# Fitting a helical minibinder to a DUF7000 family protein

A surface that mixes charged, polar and nonpolar groups poses a problem of balance. A binder must cover the nonpolar patches while compensating any polar group that it strips of water. The site considered here, on a DUF7000 family protein from Flavobacteriaceae, is such a surface: a helix carries lysines and an arginine beside a tyrosine and isoleucines, and nearby loops expose another tyrosine, side-chain amides and stretches of backbone.

Target sequence: MQSETKREYIKQINYIKDLRSHFRKEYASDFIFGSLYQGTMDCSYFSLTTQELKKLKLKFVIIFNHELMRFEICLSGQNKNIRKNYWALFKDSNWSKYPLAKSIDNSLSIIDHTLAEQLDFDNEEKLTEQIEVESLKFINEIRGVLEH

Starting binder, 69 residues: DEDDRQLAQILKDRIDSFLEAVRAFEAAASKADFGSPEDREDVADAFEEVKIFYNNVIQQIKFNALLSQ

This is the structural model for those sequences.
Amino acid sequence: MQSETKREYIKQINYIKDLRSHFRKEYASDFIFGSLYQGTMDCSYFSLTTQELKKLKLKFVIIFNHELMRFEICLSGQNKNIRKNYWALFKDSNWSKYPLAKSIDNSLSIIDHTLAEQLDFDNEEKLTEQIEVESLKFINEIRGVLEH
Amino acid sequence: DEDDRQLAQILKDRIDSFLEAVRAFEAAASKADFGSPEDREDVADAFEEVKIFYNNVIQQIKFNALLSQ
């Protein structure tokens, strides 16, 4: 039981590291990547942004939720004031593509989306393809609003 | 054993990310105009990242110990 949990954790953590490496390799000219955060029983994540969004102190975060066993992506900002300002911008627009955070006061996310559920770590190629496609779709929709 | 070697590598990866955060903080502080509210905010935000990644290292040490029992 403890050995099986240890091996499962190791597999999940290594996958997330490899996922970030895949994005860095394939999209090095498109994005600036943040450091890898690997959690234990909470979440693991890494960030990516563009030159334009970096000037706005905004970033995307790809998140693995260890408790719920799902991948998520969000738009986030460097600090609370940045997040509040852009949350209000999207809320005051006709934005409806992806859900806004219900309460920005306690949220690190401005806009979020579930990338993958019912994960099959035995078919990592398919999982990575799904995460990649859904991530780029989310990113491109938001860049369409914020970049000109 | 192999599982223990993997856990040690995972801890090393946490340490590497913490060191990256420290270097980013040093860079922000070195370039800051402390008369600028924006630059002061950037330095404070970079230090918040250092604290997050420091805590992550501590948590991984505890988690590795738990998994080794």
């Amino acid at each position: 039981m403890q050995s099986e949990t240890k091996r499962e954790y190791i597999k999940q953590i290594n996958y997330i590291k490899d996922l970030r490496s895949h994005f860095r390799k394939e999209y090095a000219s498109d994005f600036i990547f943040g450091s890898l955060y690997q959690g234990t029983m909470d979440c693991s994540y890494f960030s990516l942004t563009t030159q334009e969004l970096k000037k706005l102190k905004l970033k995307f975060v790809i998140i693995f939720n260890h408790e719920l066993m799902r991948f998520e992506i969000c738009l986030s900002g460097q600090n609370k004031n940045i997040r509040k300002n852009y949350w209000a911008l999207f809320k005051d627009s006709n934005w409806s593509k992806y859900p806004l955070a219900k309460s920005i006061d306690n949220s690190l996310s401005i806009i979020d989306h579930t990338l993958a559920e019912q994960l099959d770590f035995d078919n990592e190629e398919k999982l990575t393809e799904q995460i990649e496609v859904e991530s780029l779709k989310f990113i491109n929709e938001i860049r369409g609003v914020l970049e000109h | 054993d192999e599982d223990d070697r993997q856990l040690a590598q995972i801890l090393k990866d946490r340490i590497d990310s913490f060191l990256e955060a420290v270097r980013a903080f040093e860079a922000a502080a070195s370039k800051a105009d402390f008369g600028s509210p924006e630059d002061r905010e950037d330095v404070a935000d970079a230090f918040e990242e250092v604290k997050i990644f420091y805590n992550n290292v501590i948590q991984q040490i505890k988690f590795n110990a738990l998994l080794s029992q």

All structures and effects described here are computed rather than measured by experiment.

The binder engages the site with two helices. Helix 1 follows the target helix from Lys6 to Lys17 and reaches the target loop that runs from Ser35 to Met41. Helix 2 begins near target Lys57, Gln78 and Asn79, crosses that loop and ends by the target's N-terminus. Each design is made from, and compared with, the best so far, called the baseline. All changes are to the binder.

## Design 1: Leu67Ile

Leu67Ile is predicted to be tolerated, without benefit, so the baseline stays. Near the end of helix 2, leucine rests against target Lys6 and Tyr9. Its isomer keeps Lys6 and exchanges Tyr9 for target Met1, apparently an even trade.

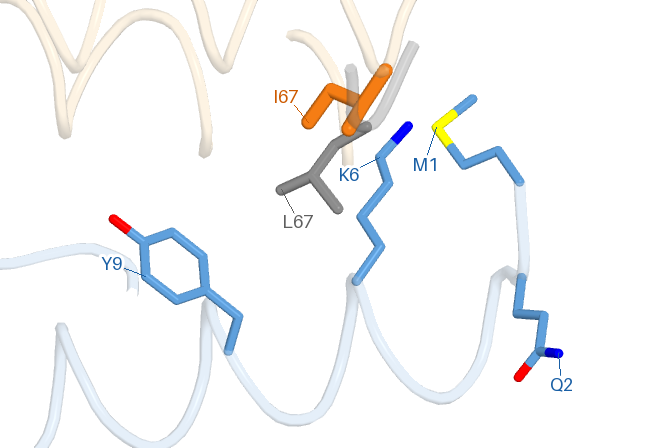
Leu67Ile, with the old side chain in gray, the new one in orange, and target Met1, Gln2, Lys6 and Tyr9 in blue. The close-ups each come from a single predicted structure, whose polar contacts are dashed; only those that persist from model to model count as bonds in the text.

## Design 2: Leu7Gln and Leu67Tyr

Together, Leu7Gln and Leu67Tyr are predicted to weaken binding and are dropped. In helix 1, Leu7 covers target Lys6, Tyr9 and Ile10, whereas glutamine reaches only Lys6. The tyrosine gives up Leu67's contacts and merely grazes target Gln2. Lost nonpolar packing at either position could be responsible.

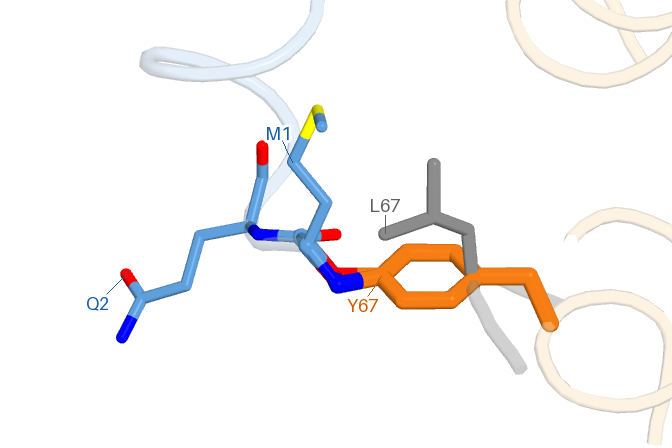
Leu67Tyr near target Met1 and Gln2, with the old binder laid onto the new pose.

## Design 3: Glu41Gln and Ser68Asn

Glu41Gln with Ser68Asn is predicted to strengthen binding, and both enter the baseline. Early in helix 2, position 41 loses its hydrogen bond to target Asn79. At the far end, Asn68 gains one to target Lys6, where serine had no lasting partner. The new bond may explain the gain, although removing a negative charge may also contribute.

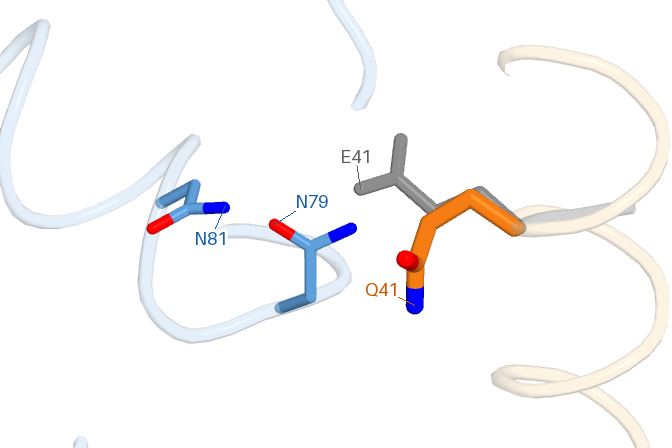
Glu41Gln beside target Asn79 and Asn81.

## Design 4: Glu38Gln and Phe63Ile

The pair Glu38Gln and Phe63Ile is predicted to destabilize the complex severely and is discarded. Both lie in helix 2. Neutral glutamine cannot keep Glu38's salt bridge to target Lys57. Phe63 lies against target Tyr9, Thr40 and Met41, and the smaller isoleucine misses Thr40. Charge pairing and packing suffer together, so their costs cannot be separated.

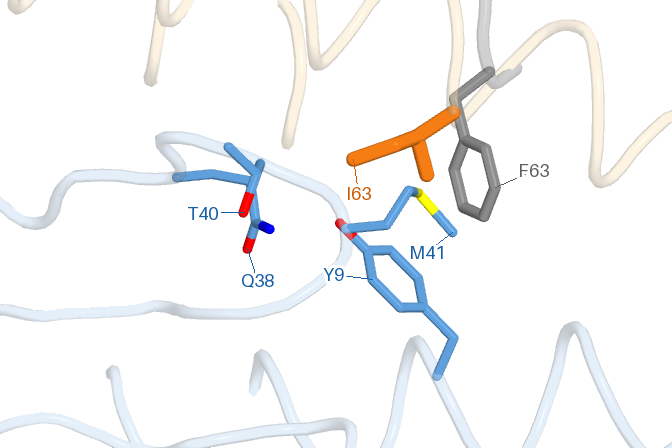
Phe63Ile among target Tyr9, Gln38, Thr40 and Met41.

## Design 5: Gln6Phe and Asp45Asn

Combining Gln6Phe and Asp45Asn is predicted to be highly damaging, and the baseline stands. Gln6 originally touches target Ile10 and hydrogen-bonds to target Asn14, while Asp45 bonds to target Gln78 and Asn79. A phenyl ring cannot replace an amide's hydrogen bonds, but the altered binder cannot be placed reliably, so the cause remains open.

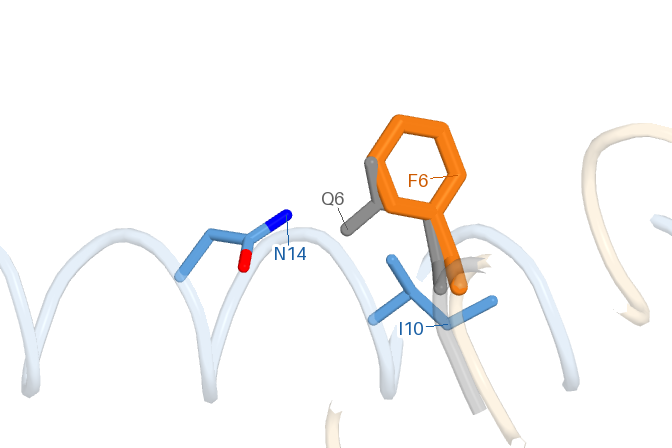
Gln6Phe with target Ile10 and Asn14.

## Design 6: Ser17Lys and Leu66Val

Ser17Lys and Leu66Val are predicted to weaken binding greatly, and neither is kept. The binder's small Ser17 hydrogen-bonds to the backbone of target Leu36; lysine loses that bond and leans on target Ser35. Position 66 touches target Met1 before and after, which suggests that the long lysine is the larger problem.

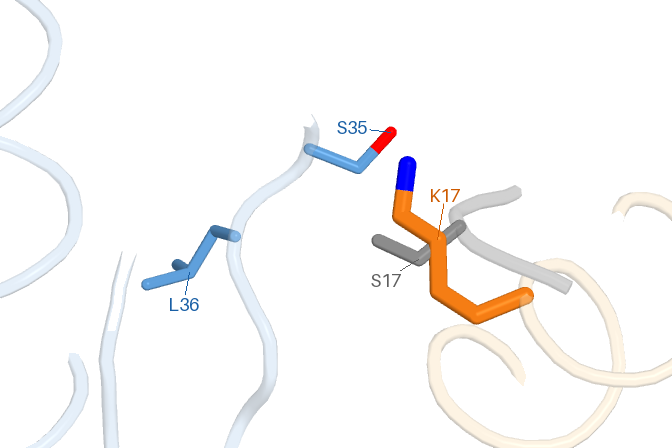
Ser17Lys beside target Ser35 and Leu36.

## Design 7: Glu38Arg and Phe63Ala

Introducing Glu38Arg and Phe63Ala is predicted to destabilize the complex markedly, leaving the baseline in place. Arginine puts a positive charge beside target Lys57, probably turning attraction into repulsion. Alanine retains target Thr40 but is too short for target Tyr9 and Met41.

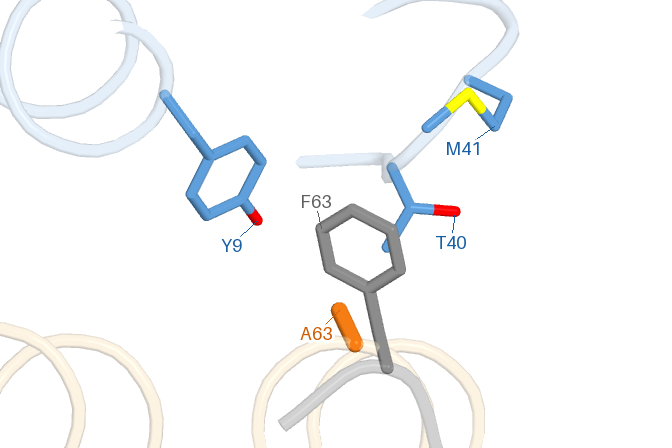
Phe63Ala with target Tyr9, Thr40 and Met41.

## Design 8: Phe53Leu and Phe63Leu

Phe53Leu plus Phe63Leu is predicted to be damaging and is set aside. In the middle of helix 2, position 53 keeps target Tyr37 but loses target Ser35, while position 63 loses target Thr40. Leucine preserves nonpolar character, yet it seems not to span these surfaces as a flat ring does.

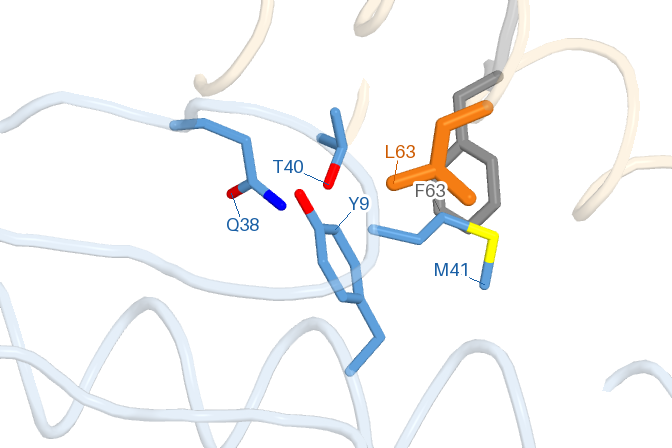
Phe63Leu among target Tyr9, Gln38, Thr40 and Met41.

## Design 9: Phe63Ala and Gln69Arg

Phe63Ala, now with Gln69Arg, is predicted to weaken binding, so the baseline holds. Alanine again loses target Tyr9 and Met41. The terminal Gln69 only brushes target Met1, and arginine finds no stable partner, making the missing ring the likelier cause. The penalty is smaller than in design 7, consistent with an added cost for the charge reversal there.

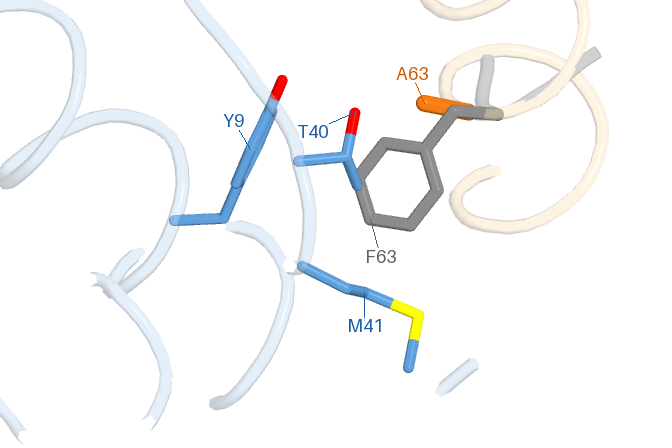
Phe63Ala beside target Tyr9, Thr40 and Met41.

## Design 10: Arg14Gln and Phe63Tyr

The pair Arg14Gln and Phe63Tyr is predicted to stabilize the complex and is carried forward. In helix 1, Arg14 hydrogen-bonds to target Tyr9 and the backbone of target Gln38 and Gly39. Glutamine concentrates on Gln38, bonding to both its side chain and its backbone, and the backbone of binder Ile10 gains a bond to the same residue. Tyr63 preserves the ring's contacts with target Tyr9, Thr40 and Met41. Either change, or both, may supply the benefit.

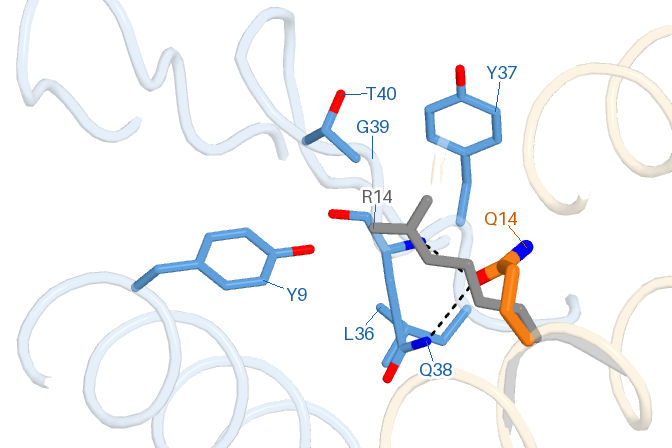
Arg14Gln with target Tyr9 and the target loop from Leu36 to Thr40.

## Design 11: Gln14Asn and Phe53Tyr

Gln14Asn with Phe53Tyr is predicted to be very damaging and is not retained. The shorter amide loses the backbone of target Gln38, bonding to its side chain and to target Lys17. Tyr53 hydrogen-bonds to target Ser35 but leaves target Leu36 and Tyr37. Binder Ser17 and Glu20 also lose their bonds to this loop, suggesting that the new interactions come at the price of a shifted fit.

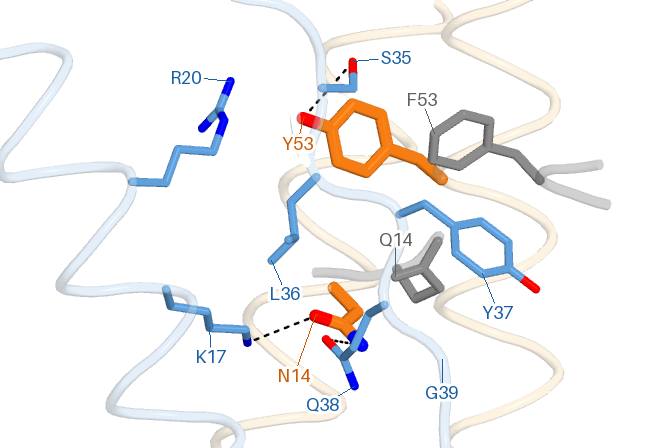
Gln14Asn and Phe53Tyr with target Lys17, Arg20 and Ser35 to Gly39.

## Design 12: Ile10Leu and Tyr63Met

Together, Ile10Leu and Tyr63Met are predicted to destabilize the complex, and the baseline is unchanged. Leucine still meets target Tyr9, Ile10 and Ile13, and methionine still meets target Tyr9, Thr40 and Met41. These contacts do not explain the result, though side-chain shape may matter.

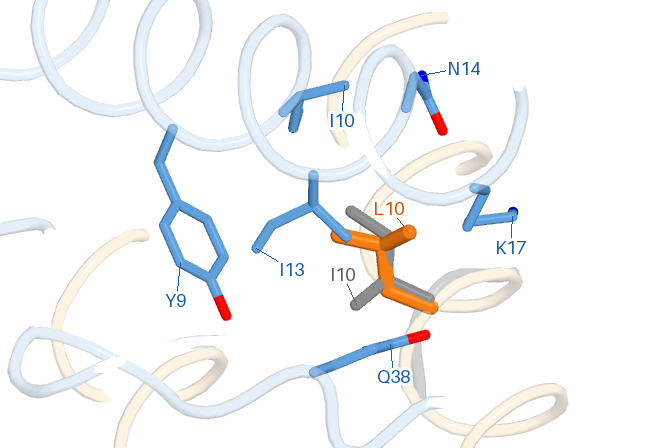
Binder Ile10Leu among target Tyr9, Ile10, Ile13 and Gln38.

## Design 13: Asp3Ser

Asp3Ser is predicted to be neutral and is not adopted. At the start of helix 1, aspartate forms a salt bridge with target Arg7 and touches target Lys6 and Ile10. Serine keeps only Lys6 but hydrogen-bonds to it, which may offset the loss.

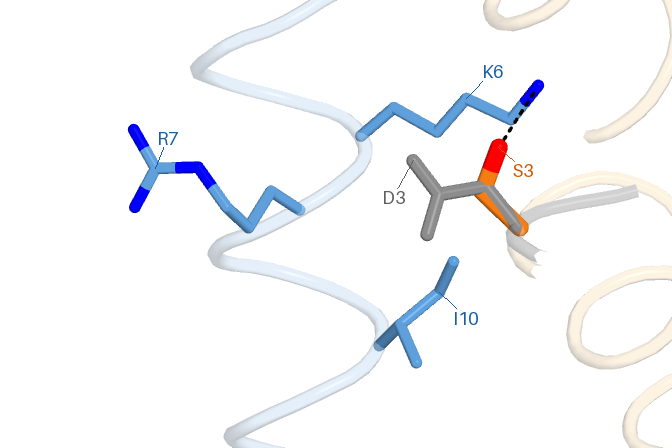
Asp3Ser near target Lys6, Arg7 and Ile10.

## Design 14: Asp4Leu and Asp42Ser

Asp4Leu and Asp42Ser are predicted to weaken binding, and both are dropped. Leucine forfeits Asp4's salt bridge to target Lys6 and gains no consistent contact. Serine loses Asp42's salt bridge to target Lys57 and its hydrogen bond to target Gln78. At least one of these carboxylates therefore appears useful.

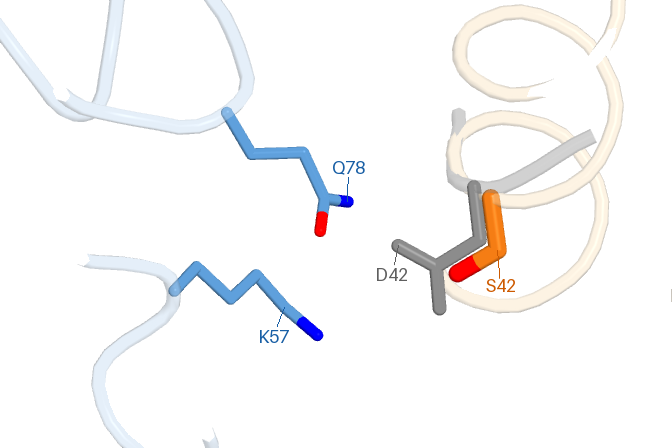
Asp42Ser beside target Lys57 and Gln78.

## Design 15: Ile10Glu and Leu67Phe

Pairing Ile10Glu with Leu67Phe is predicted to be severely damaging, so the baseline remains. Beforehand, binder Ile10 sits against target Tyr9, Ile10 and Ile13, and Leu67 against target Thr5, Lys6 and Tyr9. Burying a charge in a nonpolar patch is a plausible cause, but the new arrangement is too uncertain to assign contacts.

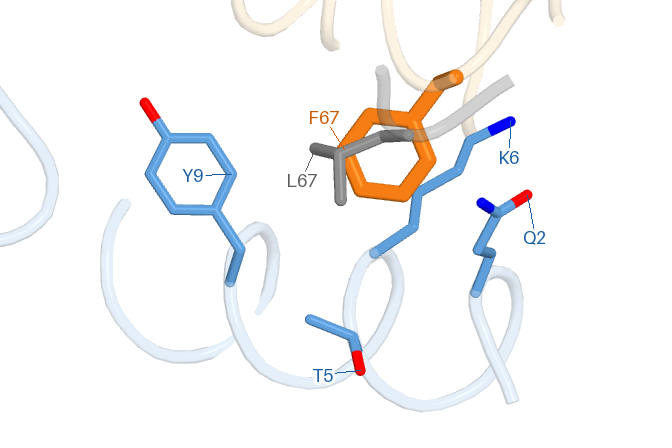
Leu67Phe with target Gln2, Thr5, Lys6 and Tyr9.

## Design 16: Gln14Glu

On its own, Gln14Glu is predicted to weaken binding sharply and is discarded. Glutamate abandons target Gln38 for a salt bridge with target Lys17. Meanwhile, binder Gln6 loses its bond to target Asn14, and binder Ile10 parts from target Ile13. As with asparagine in design 11, turning toward Lys17 may pull the interface out of register.

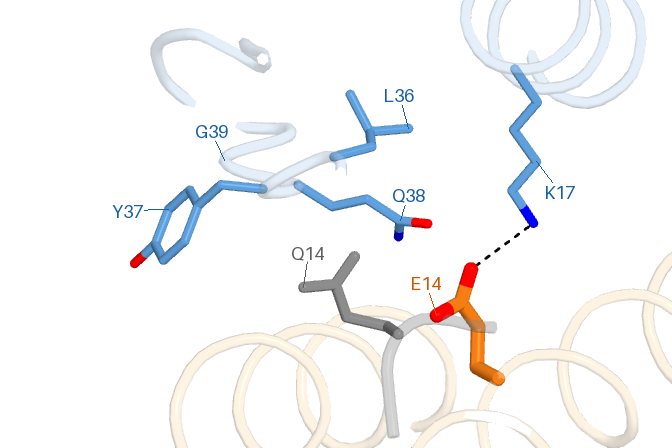
Gln14Glu with target Lys17 and Leu36 to Gly39.

## Design 17: Asp3Glu and Gln60Leu

Asp3Glu with Gln60Leu is predicted to be tolerated but does not displace the baseline. The longer acid keeps the salt bridge to target Arg7. On helix 2, position 60 trades a hydrogen bond to target Tyr9 for packing against target Thr40, perhaps of similar worth.

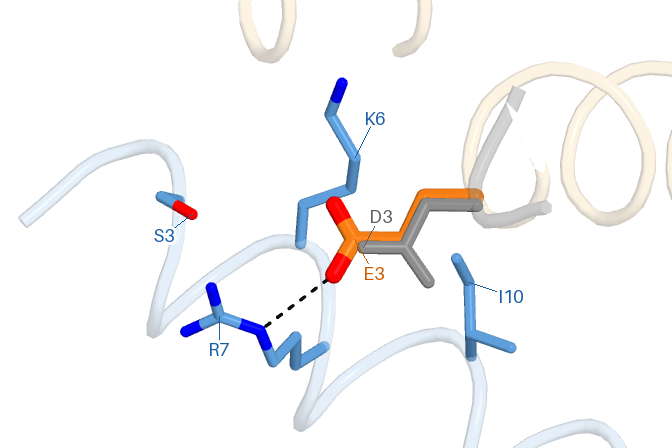
Asp3Glu near target Ser3, Lys6, Arg7 and Ile10.

## Design 18: Gln14Ser

On its own, Gln14Ser is predicted to be advantageous and joins the baseline. Serine gives up glutamine's hydrogen bonds and scarcely reaches target Gln38. That target residue now lies against binder Ile10 and hydrogen-bonds to binder Asn56. A small, neutral side chain may let Gln38 settle between the helices without itself being drawn toward target Lys17.

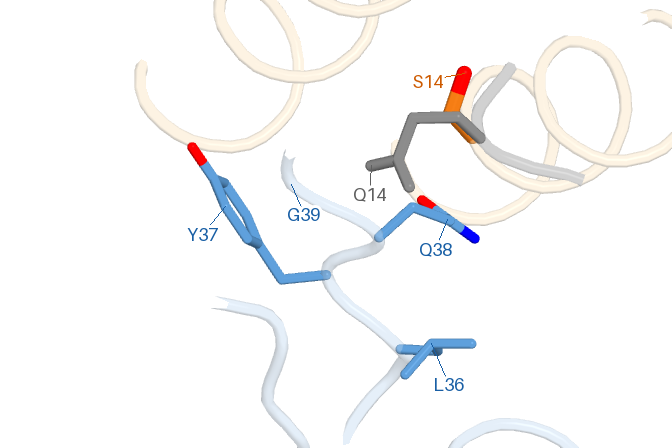
Gln14Ser beside target Leu36, Tyr37, Gln38 and Gly39.

## Design 19: Asp13Leu and Gln59Tyr

Asp13Leu plus Gln59Tyr is predicted to destabilize the complex and is not kept. Leucine touches target Lys17 but cannot reproduce aspartate's salt bridge to it. Tyr59 covers target Tyr37 and Thr40, where glutamine made little contact. The added packing may be too little to repay the lost charge pair.

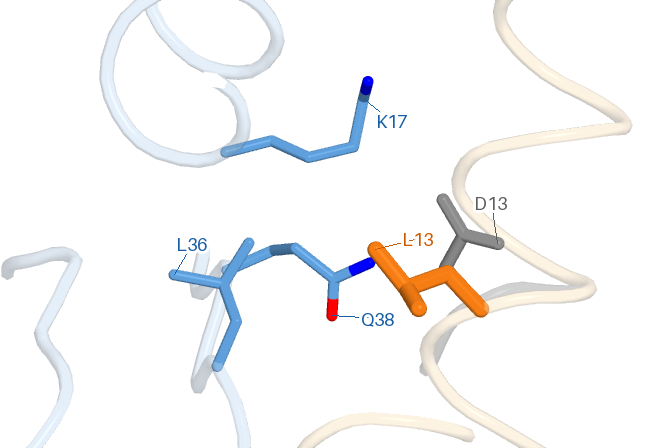
Asp13Leu with target Lys17, Leu36 and Gln38.

## The final design: Arg14Ser, Glu41Gln, Phe63Tyr and Ser68Asn

Design 18 is the best overall. Its accumulated changes are predicted to strengthen binding greatly relative to the start, and its interface is modelled with confidence.

Final sequence: DEDDRQLAQILKDSIDSFLEAVRAFEAAASKADFGSPEDRQDVADAFEEVKIFYNNVIQQIKYNALLNQ

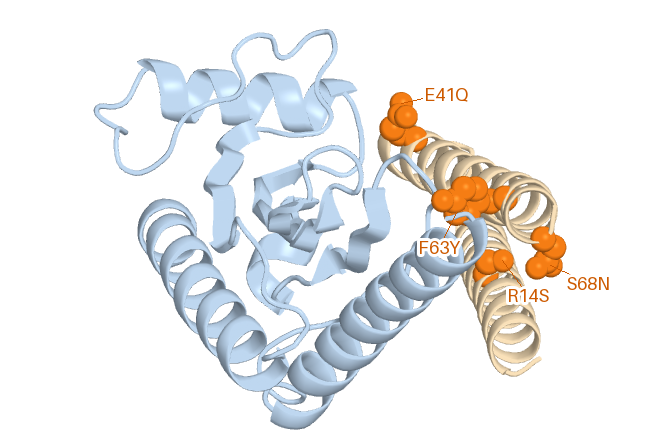
The final complex, with the target in pale blue, the binder in pale orange and the side chains that differ from the start as orange spheres.

## What this target wants from a binder

The predictions favor a nonpolar center. Binder Leu7, Ile10 and Leu67 cover the target helix, with isoleucine tolerated at 67, while binder Ile52 and Phe53 cover target Tyr37. An aromatic ring at binder position 63 appears best suited to target Tyr9, Thr40 and Met41: every design lacking it fares worse, although each carries a second change.

Around this center, the predictions favor acids facing lysines, with binder Asp4 at target Lys6, binder Asp13 at target Lys17, and binder Glu38 and Asp42 at target Lys57. Binder Gln6, Ser17, Glu20, Asp45, Asn56 and Asn68 supply hydrogen bonds, and positions 3 and 60 allow some variety. At binder position 14, single changes favor small, neutral serine over glutamine and strongly disfavor glutamate, despite its salt bridge.

With less certainty, the paired changes argue against a charge at binder position 10, a polar residue at 7, a long side chain at 17 and a positive charge facing target Lys57. A new contact seems worthwhile only when the surrounding fit survives it.